Biochemist: The target is a Pseudomonadaceae helix-hairpin-helix DNA-binding motif class 1 domain-containing protein: MRFIWIVTLLVLLSPWASACETDRGSAAKVISSLEQASLNINVADVTALQRLRGIGAVKAQAIVEHRQTHGAFASVDELLEVKGIGKALLQRNRTLLTVD

The starting antibody Fv, numbered sequentially along each chain, is: VH: QVQLVQSGAEVKKPGASVKVSCKASGYTFTFYGIHWVRQAPGQGLEWMGYILLWEGTASYHQNFKDRVTMTRDTSISTAYMELSRLRSDDTAVYYCARFTQSRPGVKGFGIWGQGTTVTVSS VL: DIVMSQSPSSLSASVGDRVTITCKSSQSLLAPYAGRNRLAWYQQKPGKSPKLLIYWASSLESGVPDRFSGSGSGTDFTLTISSLQPEDFATYYCQQSSGGWTFGQGTKLEIK

This is the structural model for those sequences.
């Protein structure tokens, strides 16, 4: 009888755990969307930078090298100082980028 | 506070090597590169190269590329510059430096080590 | 390498004088986006590391007295000390970061 109540209590927590799983799945998608919508160019590695449209390994490496040798970017627009990054390329990606 | 603290003075003979260390504190070591600059007695500043501290990839000025090696140990936040086949004209103070961290957009070497005197004499 | 040439090589002046030091580069230092020049000025006292004074040709580093100012564009740059103080006795270097990192040969400022 006391074991059955403990097991029943744990089973009641299982539906709550399933609801948490569903909420966690939805929350993970929202968090992932926010993370994809805001890539910090001062901390993003070469792999993360390559997710941007028109940015391959060479341009991603140029971004990382620039911030490490010339200091952190003050604004997203400072990417125009990186070789191979033009206004059109920056505009395509602007809403995905931050410096903070 | 952000600091770069270098190893002590060295006296070397021609043909030897010297390895100068530069220990960083007060910031995330791997986010910034370390530049090396030297100054011979009574002379100006001469840029030698940099190292990217996350990857350990280095870039050297042409005048040094066949004699200099720049490395780092991320576990102790320390960069190294090794100069081989020393000549008497390598007698200089060797500095490590990086761009200022405290405000994005500052574009100069705002953070310097205290310098390491290397004397090369017979 | 971008060659940086300073003038004069040395200079004597009195406390309170206005001092100008010039720096010329072999190529334009203008950054295409910023519309600003990748030129810095440093002060170095004997036995000490260089100290950053000016960056972007005319921007004053934090903690630097406002008697220091920088001007110029493209290939021609000037450091000005509006009223020389005893502690300004030092060697001054310009430095470009537009193509590599190259310093001028230095200007030694001596107090009369």
């Amino acid at each position: 009888m006391r074991f059955i109540w403990i097991v029943t209590l744990l089973v009641l927590l299982s539906p709550w755990a399933s609801a948490c799983e569903t909420d966690r799945g939805s929350a993970a998608k929202v968090i992932s969307s926010l993370e994809q919508a805001s890539l910090n160019i001062n901390v993003a590695d070469v792999t993360a930078l390559q997710r941007l449209r028109g940015i391959g390994a060479v341009k991603a490496q140029a971004i990382v090298e620039h911030r490490q040798t010339h200091g952190a970017f003050a604004s997203v627009d400072e990417l125009l100082e990186v070789k191979g990054i033009g206004k059109a390329l920056l505009q395509r990606n602007r809403t995905l980028l931050t410096v903070d | 506070q952000v600091q770069l603290v270098q190893s002590g003075a060295e006296v070397k003979k021609p043909g030897a090597s010297v390895k100068v260390s530069c220990k960083a504190s007060g910031y995330t070591f791997t986010f910034y590169g370390i530049h090396w600059v030297r100054q011979a007695p009574g002379q100006g500043l001469e840029w030698m190269g940099y190292i990217l501290l996350w990857e350990g990839t280095a870039s050297y000025h042409q005048n040094f590329k066949d004699r200099v090696t720049m490395t780092r140990d991320t576990s102790i936040s320390t960069a190294y510059m090794e100069l081989s086949r020393l000549r008497s004209d390598d007698t200089a103070v060797y500095y490590c430096a990086r761009f200022t961290q405290s405000r994005p957009g500052v574009k100069g070497f705002g953070i310097w080590g205290q310098g390491t005197t290397v004397t090369v004499s017979s | 390498d971008i060659v940086m040439s300073q003038s004069p090589s040395s200079l004597s002046a009195s406390v309170g004088d206005r001092v100008t030091i010039t720096c010329k580069s072999s190529q334009s230092l203008l950054a295409p986006y910023a519309g600003r020049n990748r030129l810095a000025w440093y002060q170095q006292k004997p036995g000490k590391s260089p100290k950053l004074l000016i960056y972007w040709a005319s921007s004053l580093e934090s903690g630097v007295p406002d008697r220091f100012s920088g001007s110029g564009s493209g290939t021609d740059f000037t450091l000005t000390i509006s009223s020389l103080q005893p502690e300004d006795f030092a060697t001054y270097y310009c430095q470009q970061s537009s193509g590599g990192w190259t310093f001028g040969q230095g200007t030694k400022l001596e107090i009369k």

All structures and effects on binding here are computed rather than measured.

In the first candidate, heavy Phe99 starts against target His70 and Gly71, and light Arg38 forms a salt bridge with target Glu81. How does heavy F99Y/light R38G change affinity?

Structural biologist: Predicted affinity is about the same, so the start remains the running best. Tyr99 also reaches target Thr69, while Gly38 makes no lasting contact. Either the bridge is dispensable or the tyrosine compensates.

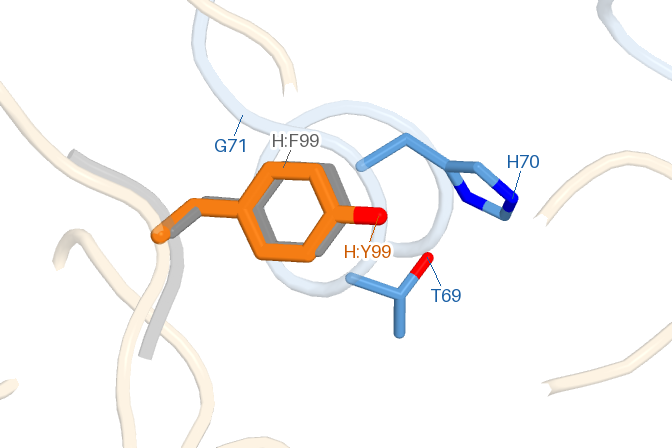
Heavy F99Y, old side chain gray and new orange, with target Thr69, His70 and Gly71 in blue. Throughout, dashed lines are the polar contacts of just the one model drawn; a bond that most other predictions lack is treated as absent in the text.

Biochemist: Heavy Thr30 grazes target Gln68, and heavy Pro104 rests on target Ala74. Would heavy T30Y/P104V make the binder better?

Structural biologist: Probably not; it looks worse and is dropped. No reliable pose emerges. Losing proline may loosen heavy CDR3, but either mutation could be responsible.

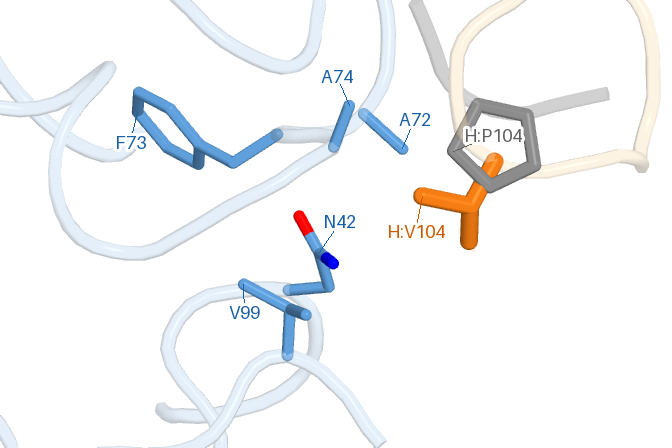
Heavy P104V with target Ala72, Phe73 and Ala74.

Biochemist: Heavy Tyr32 only brushes target Gln68 and Ala72. Tell me whether heavy Y32F gains or loses affinity.

Structural biologist: Neither, by prediction, so tyrosine stays. Phe32 still skims Gln68, and heavy Gly105 gains a backbone hydrogen bond with target Ala72. The hydroxyl seems to contribute little.

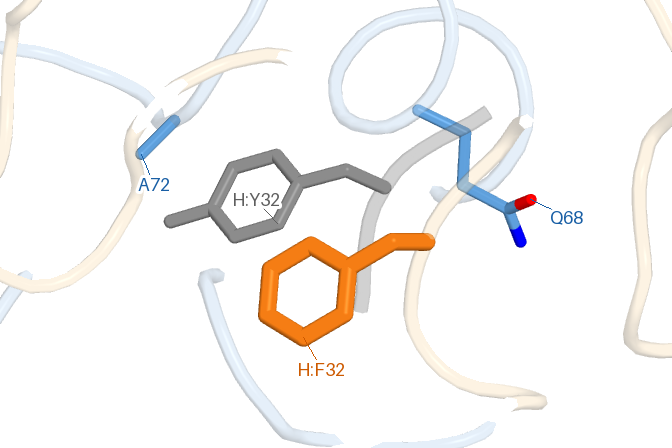
Heavy Y32F with target Gln68 and Ala72.

Biochemist: Heavy Leu52 lies against target Glu65 and Gln68, and heavy Phe99 against target His70 and Gly71. What happens to binding with heavy L52N/F99T?

Structural biologist: It is predicted to fall, and neither mutation is kept. The complex cannot be modelled confidently. Two more polar side chains probably cover the target helix less well, though their effects are inseparable here.

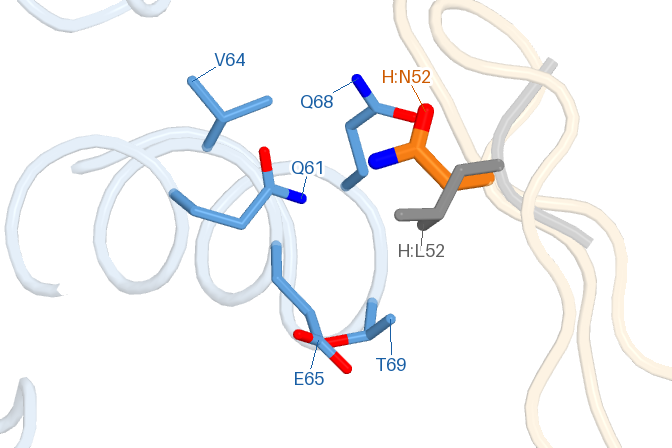
Heavy L52N with target Glu65, Gln68 and Thr69.

Biochemist: Heavy His35 touches target Thr69 and hydrogen-bonds to its backbone. What is the impact of heavy H35T on binding strength?

Structural biologist: Modelled strength decreases, so histidine stays. The pose is uncertain, but threonine is plausibly too short to reach that backbone.

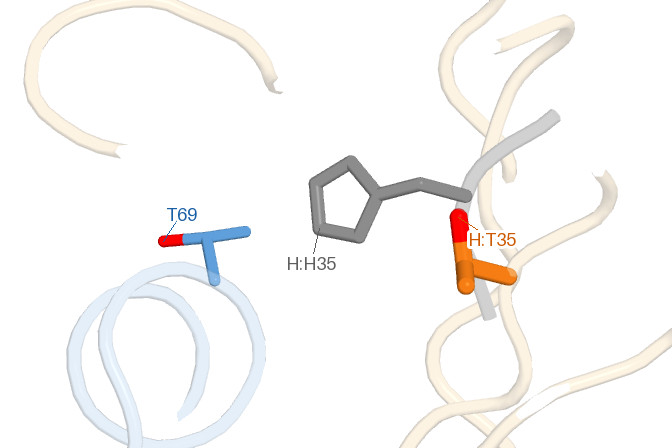
Heavy H35T with target Thr69.

Biochemist: Heavy Lys107 bonds to the backbone of target His70 and pairs with target Glu78. Light Tyr33 leans on target Leu80, its backbone bonding to target Glu81. How does heavy K107A/light Y33K change affinity?

Structural biologist: It lowers predicted affinity, and the running best stands. No convincing pose results. Alanine cannot keep the salt bridge, and losing the aromatic ring may cost packing too.

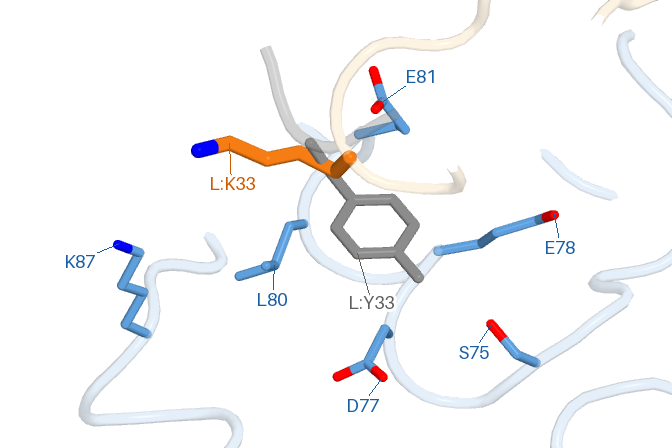
Light Y33K with target Glu78, Leu80 and Glu81.

Biochemist: Heavy Leu53, in CDR2, scarcely reaches target Gln68. Would heavy L53T make the binder better?

Structural biologist: Probably, yes; the prediction improves, making this the running best. Thr53 hydrogen-bonds to Gln68 through both side chain and backbone, and the backbone of heavy Phe31 joins in. A small hydroxyl group apparently suits the glutamine amide better than leucine's hydrocarbon does.

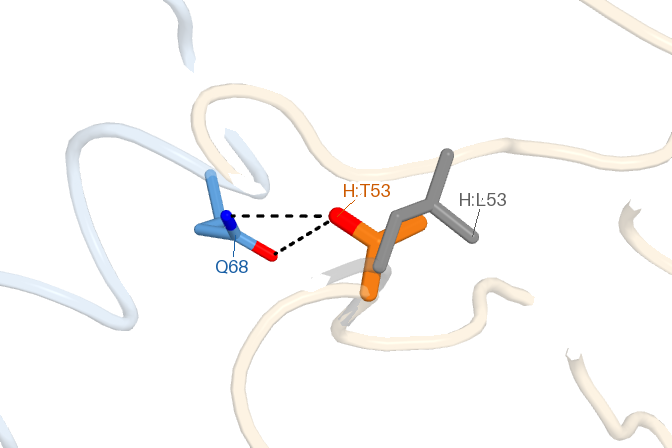
Heavy L53T with target Gln68.

Biochemist: Heavy Phe99 now covers target Thr69, His70 and Gly71. Does heavy F99R gain or lose affinity?

Structural biologist: It is predicted to lose a great deal, so phenylalanine stays. Without a trustworthy pose, I can only infer that a flexible, charged chain is a poor substitute for a ring against this helix end.

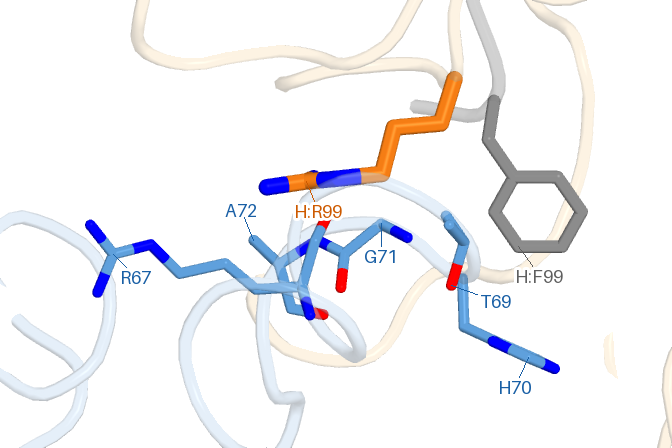
Heavy F99R with target Thr69, His70 and Gly71.

Biochemist: Heavy Trp54 presses against target Gln68, while heavy Thr100 skims target His70, Gly71 and Ala72. What happens to binding with heavy W54S/T100S?

Structural biologist: Computed binding goes up, and both join the running best. Ser54 only brushes target Val64 and Gln68, and Ser100 target Gly71 and Ala72. Heavy Tyr50 gains packing with target Glu65, and heavy Pro104 with Ala72, though heavy Lys107 loses a bond to Gly71. Less bulk may let neighbours settle closer, but neither serine can be credited alone.

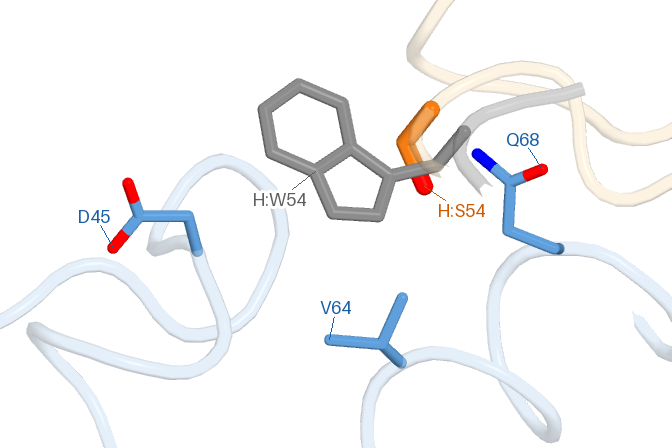
Heavy W54S with target Asp45, Val64 and Gln68.

Biochemist: Heavy Lys107, in CDR3, bonds to the target backbone at His70 and Ala72 and bridges to Glu78. How does heavy K107L affect binding strength?

Structural biologist: Predicted strength drops sharply, so lysine stays. Leucine touches His70 but makes none of those polar interactions. Among other shifts, light Arg36 picks up Glu78 without rescuing the design. That suggests lysine's value lies in placing one charged group against both backbone carbonyls and a carboxylate.

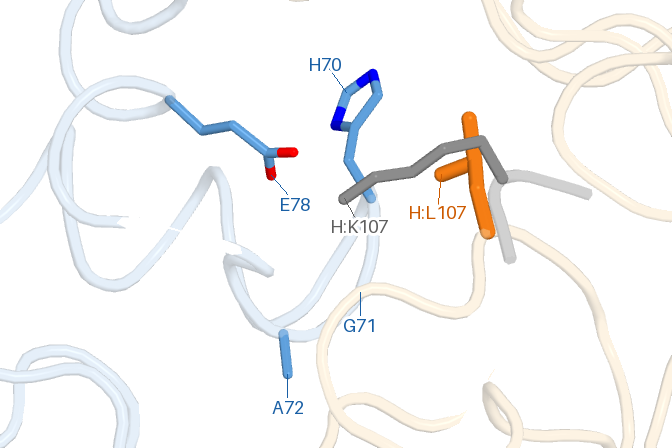
Heavy K107L with target His70, Ala72 and Glu78.

Biochemist: Heavy Phe99 sits against target Thr69 and His70, and light Arg38 pairs with target Glu81. How does heavy F99E/light R38A change affinity?

Structural biologist: It is expected to lower it, so neither is kept. Glu99 holds those contacts and adds target Gly71, but Ala38 loses the bridge. Adding negative charge while removing positive charge probably suits this acidic surface poorly.

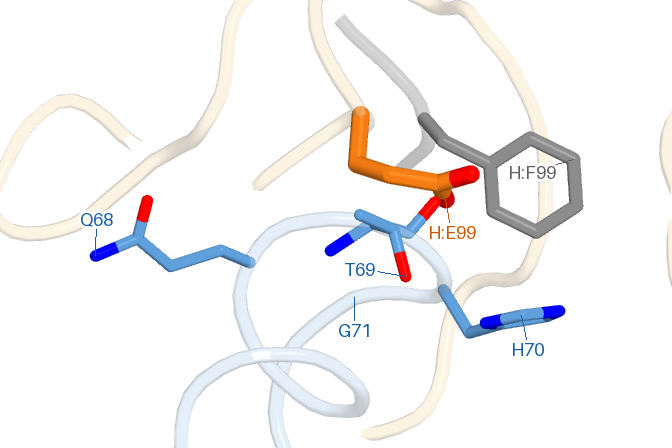
Heavy F99E with target Thr69, His70 and Gly71.

Biochemist: Heavy Lys107 holds target His70, Ala72 and Glu78, and the backbone of light Ser97 bonds to His70. Would heavy K107I/light S97V make the binder better?

Structural biologist: Probably not; it looks far worse and is discarded. Both new residues merely graze His70, and heavy His35 and Thr53 lose hydrogen bonds to the target. Nonpolar replacements seem to unravel the polar network, echoing heavy K107L, though valine's share is unknown.

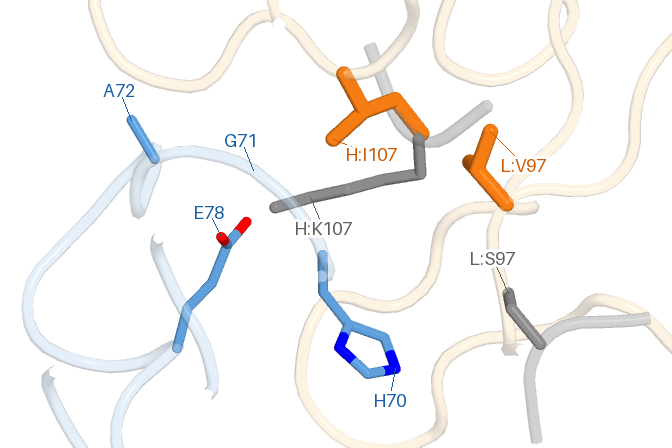
Heavy K107I/light S97V with target His70, Ala72 and Glu78.

Biochemist: Heavy Phe31 rests on target Val43, and light Ser97 has that backbone bond to target His70. Does heavy F31R/light S97R gain or lose affinity?

Structural biologist: It gains predicted affinity and becomes the running best. Arg31 keeps the Val43 contact, and its backbone bonds to target Gln68. Arg97 lies against His70, hydrogen-bonds to it and bridges to target Glu81, although light Tyr33 and Ala34 lose backbone bonds to that glutamate. Better charge pairing is a plausible reason, but neither arginine is tested alone.

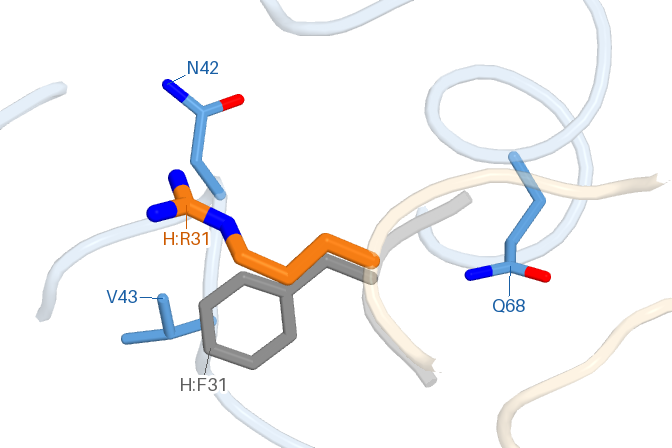
Heavy F31R with target Asn42, Val43 and Gln68.

Biochemist: Heavy Phe99 spans target Thr69 to Gly71, and light Arg38 engages both backbone and carboxylate of target Glu81. What happens to binding with heavy F99V/light R38Y?

Structural biologist: Modelled binding goes down, so the running best holds. Val99 misses Thr69, Tyr38 hardly reaches Glu81, and heavy Arg31, heavy Thr53 and light Arg97 lose hydrogen bonds, although others form. Valine may be too small to support the middle of the interface.

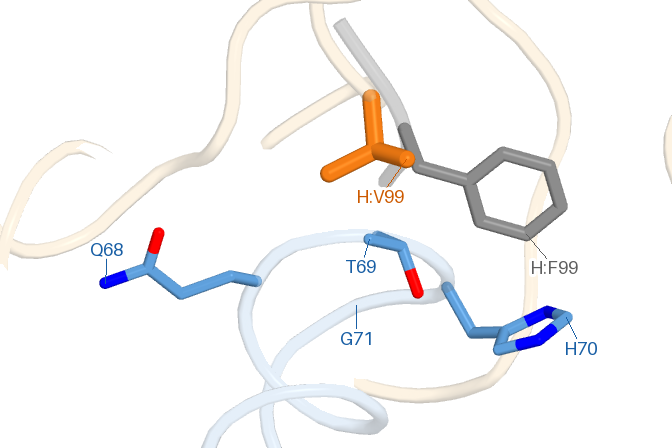
Heavy F99V with target Thr69, His70 and Gly71.

Biochemist: Heavy Glu55 hydrogen-bonds to target Gln61, and light Arg38 still grips target Glu81. What is the impact of heavy E55M/light R38Y on binding strength?

Structural biologist: Predicted strength is essentially unaffected, and neither is adopted. Met55 settles against target Val64, while Tyr38 touches and hydrogen-bonds to Glu81. These may offset the lost interactions, including light Arg97's salt bridge. Tolerance of Tyr38 here hints that valine was the previous candidate's problem.

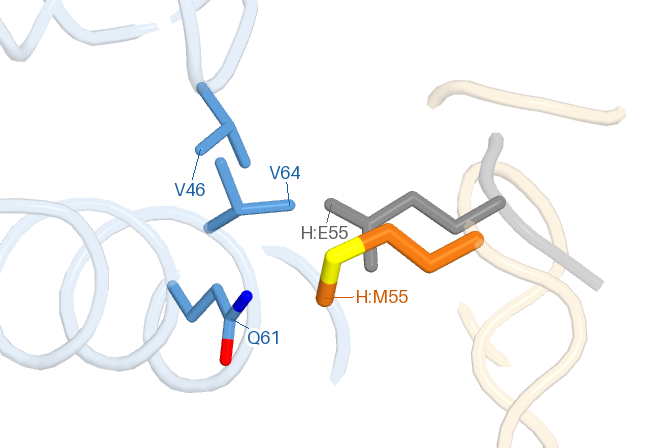
Heavy E55M with target Val46, Gln61 and Val64.

Biochemist: Which design is best overall?

Structural biologist: The one carrying heavy F31R/L53T/W54S/T100S and light S97R, predicted to be far better than the start, with a confidently modelled interface: VH: QVQLVQSGAEVKKPGASVKVSCKASGYTFTRYGIHWVRQAPGQGLEWMGYILTSEGTASYHQNFKDRVTMTRDTSISTAYMELSRLRSDDTAVYYCARFSQSRPGVKGFGIWGQGTTVTVSS VL: DIVMSQSPSSLSASVGDRVTITCKSSQSLLAPYAGRNRLAWYQQKPGKSPKLLIYWASSLESGVPDRFSGSGSGTDFTLTISSLQPEDFATYYCQQRSGGWTFGQGTKLEIK

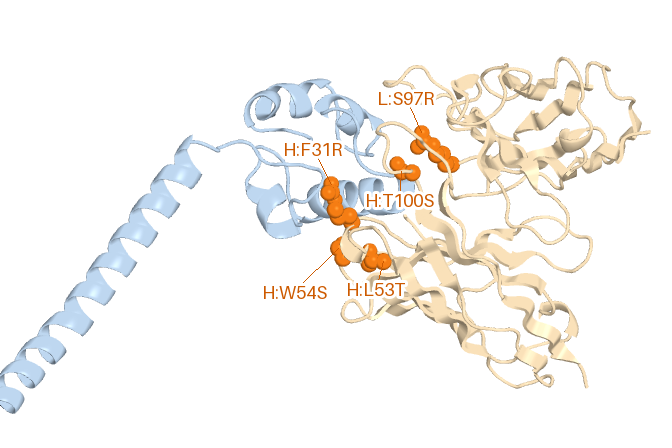
The final complex, target pale blue and binder pale orange, with changed side chains as orange spheres.

Biochemist: What does this target want from a binder?

Structural biologist: The predictions favor a grip on the target helix end, from Glu65 to Gly71, with positive charge facing target Glu78 and Glu81. The clearest preferences are lysine at heavy 107, an aromatic ring at heavy 99, histidine at heavy 35 for the target's Thr69 backbone, and a small hydrogen-bonding side chain at heavy 53 for its Gln68. Heavy Tyr50, heavy Leu52 and light Trp101 supply surrounding packing.

Serines at heavy 54 and 100, and arginines at heavy 31 and light 97, are favored as pairs, while light 38 seems more forgiving. The predictions argue against nonpolar replacements for heavy Lys107, small or charged residues at heavy 99, and shortening heavy His35.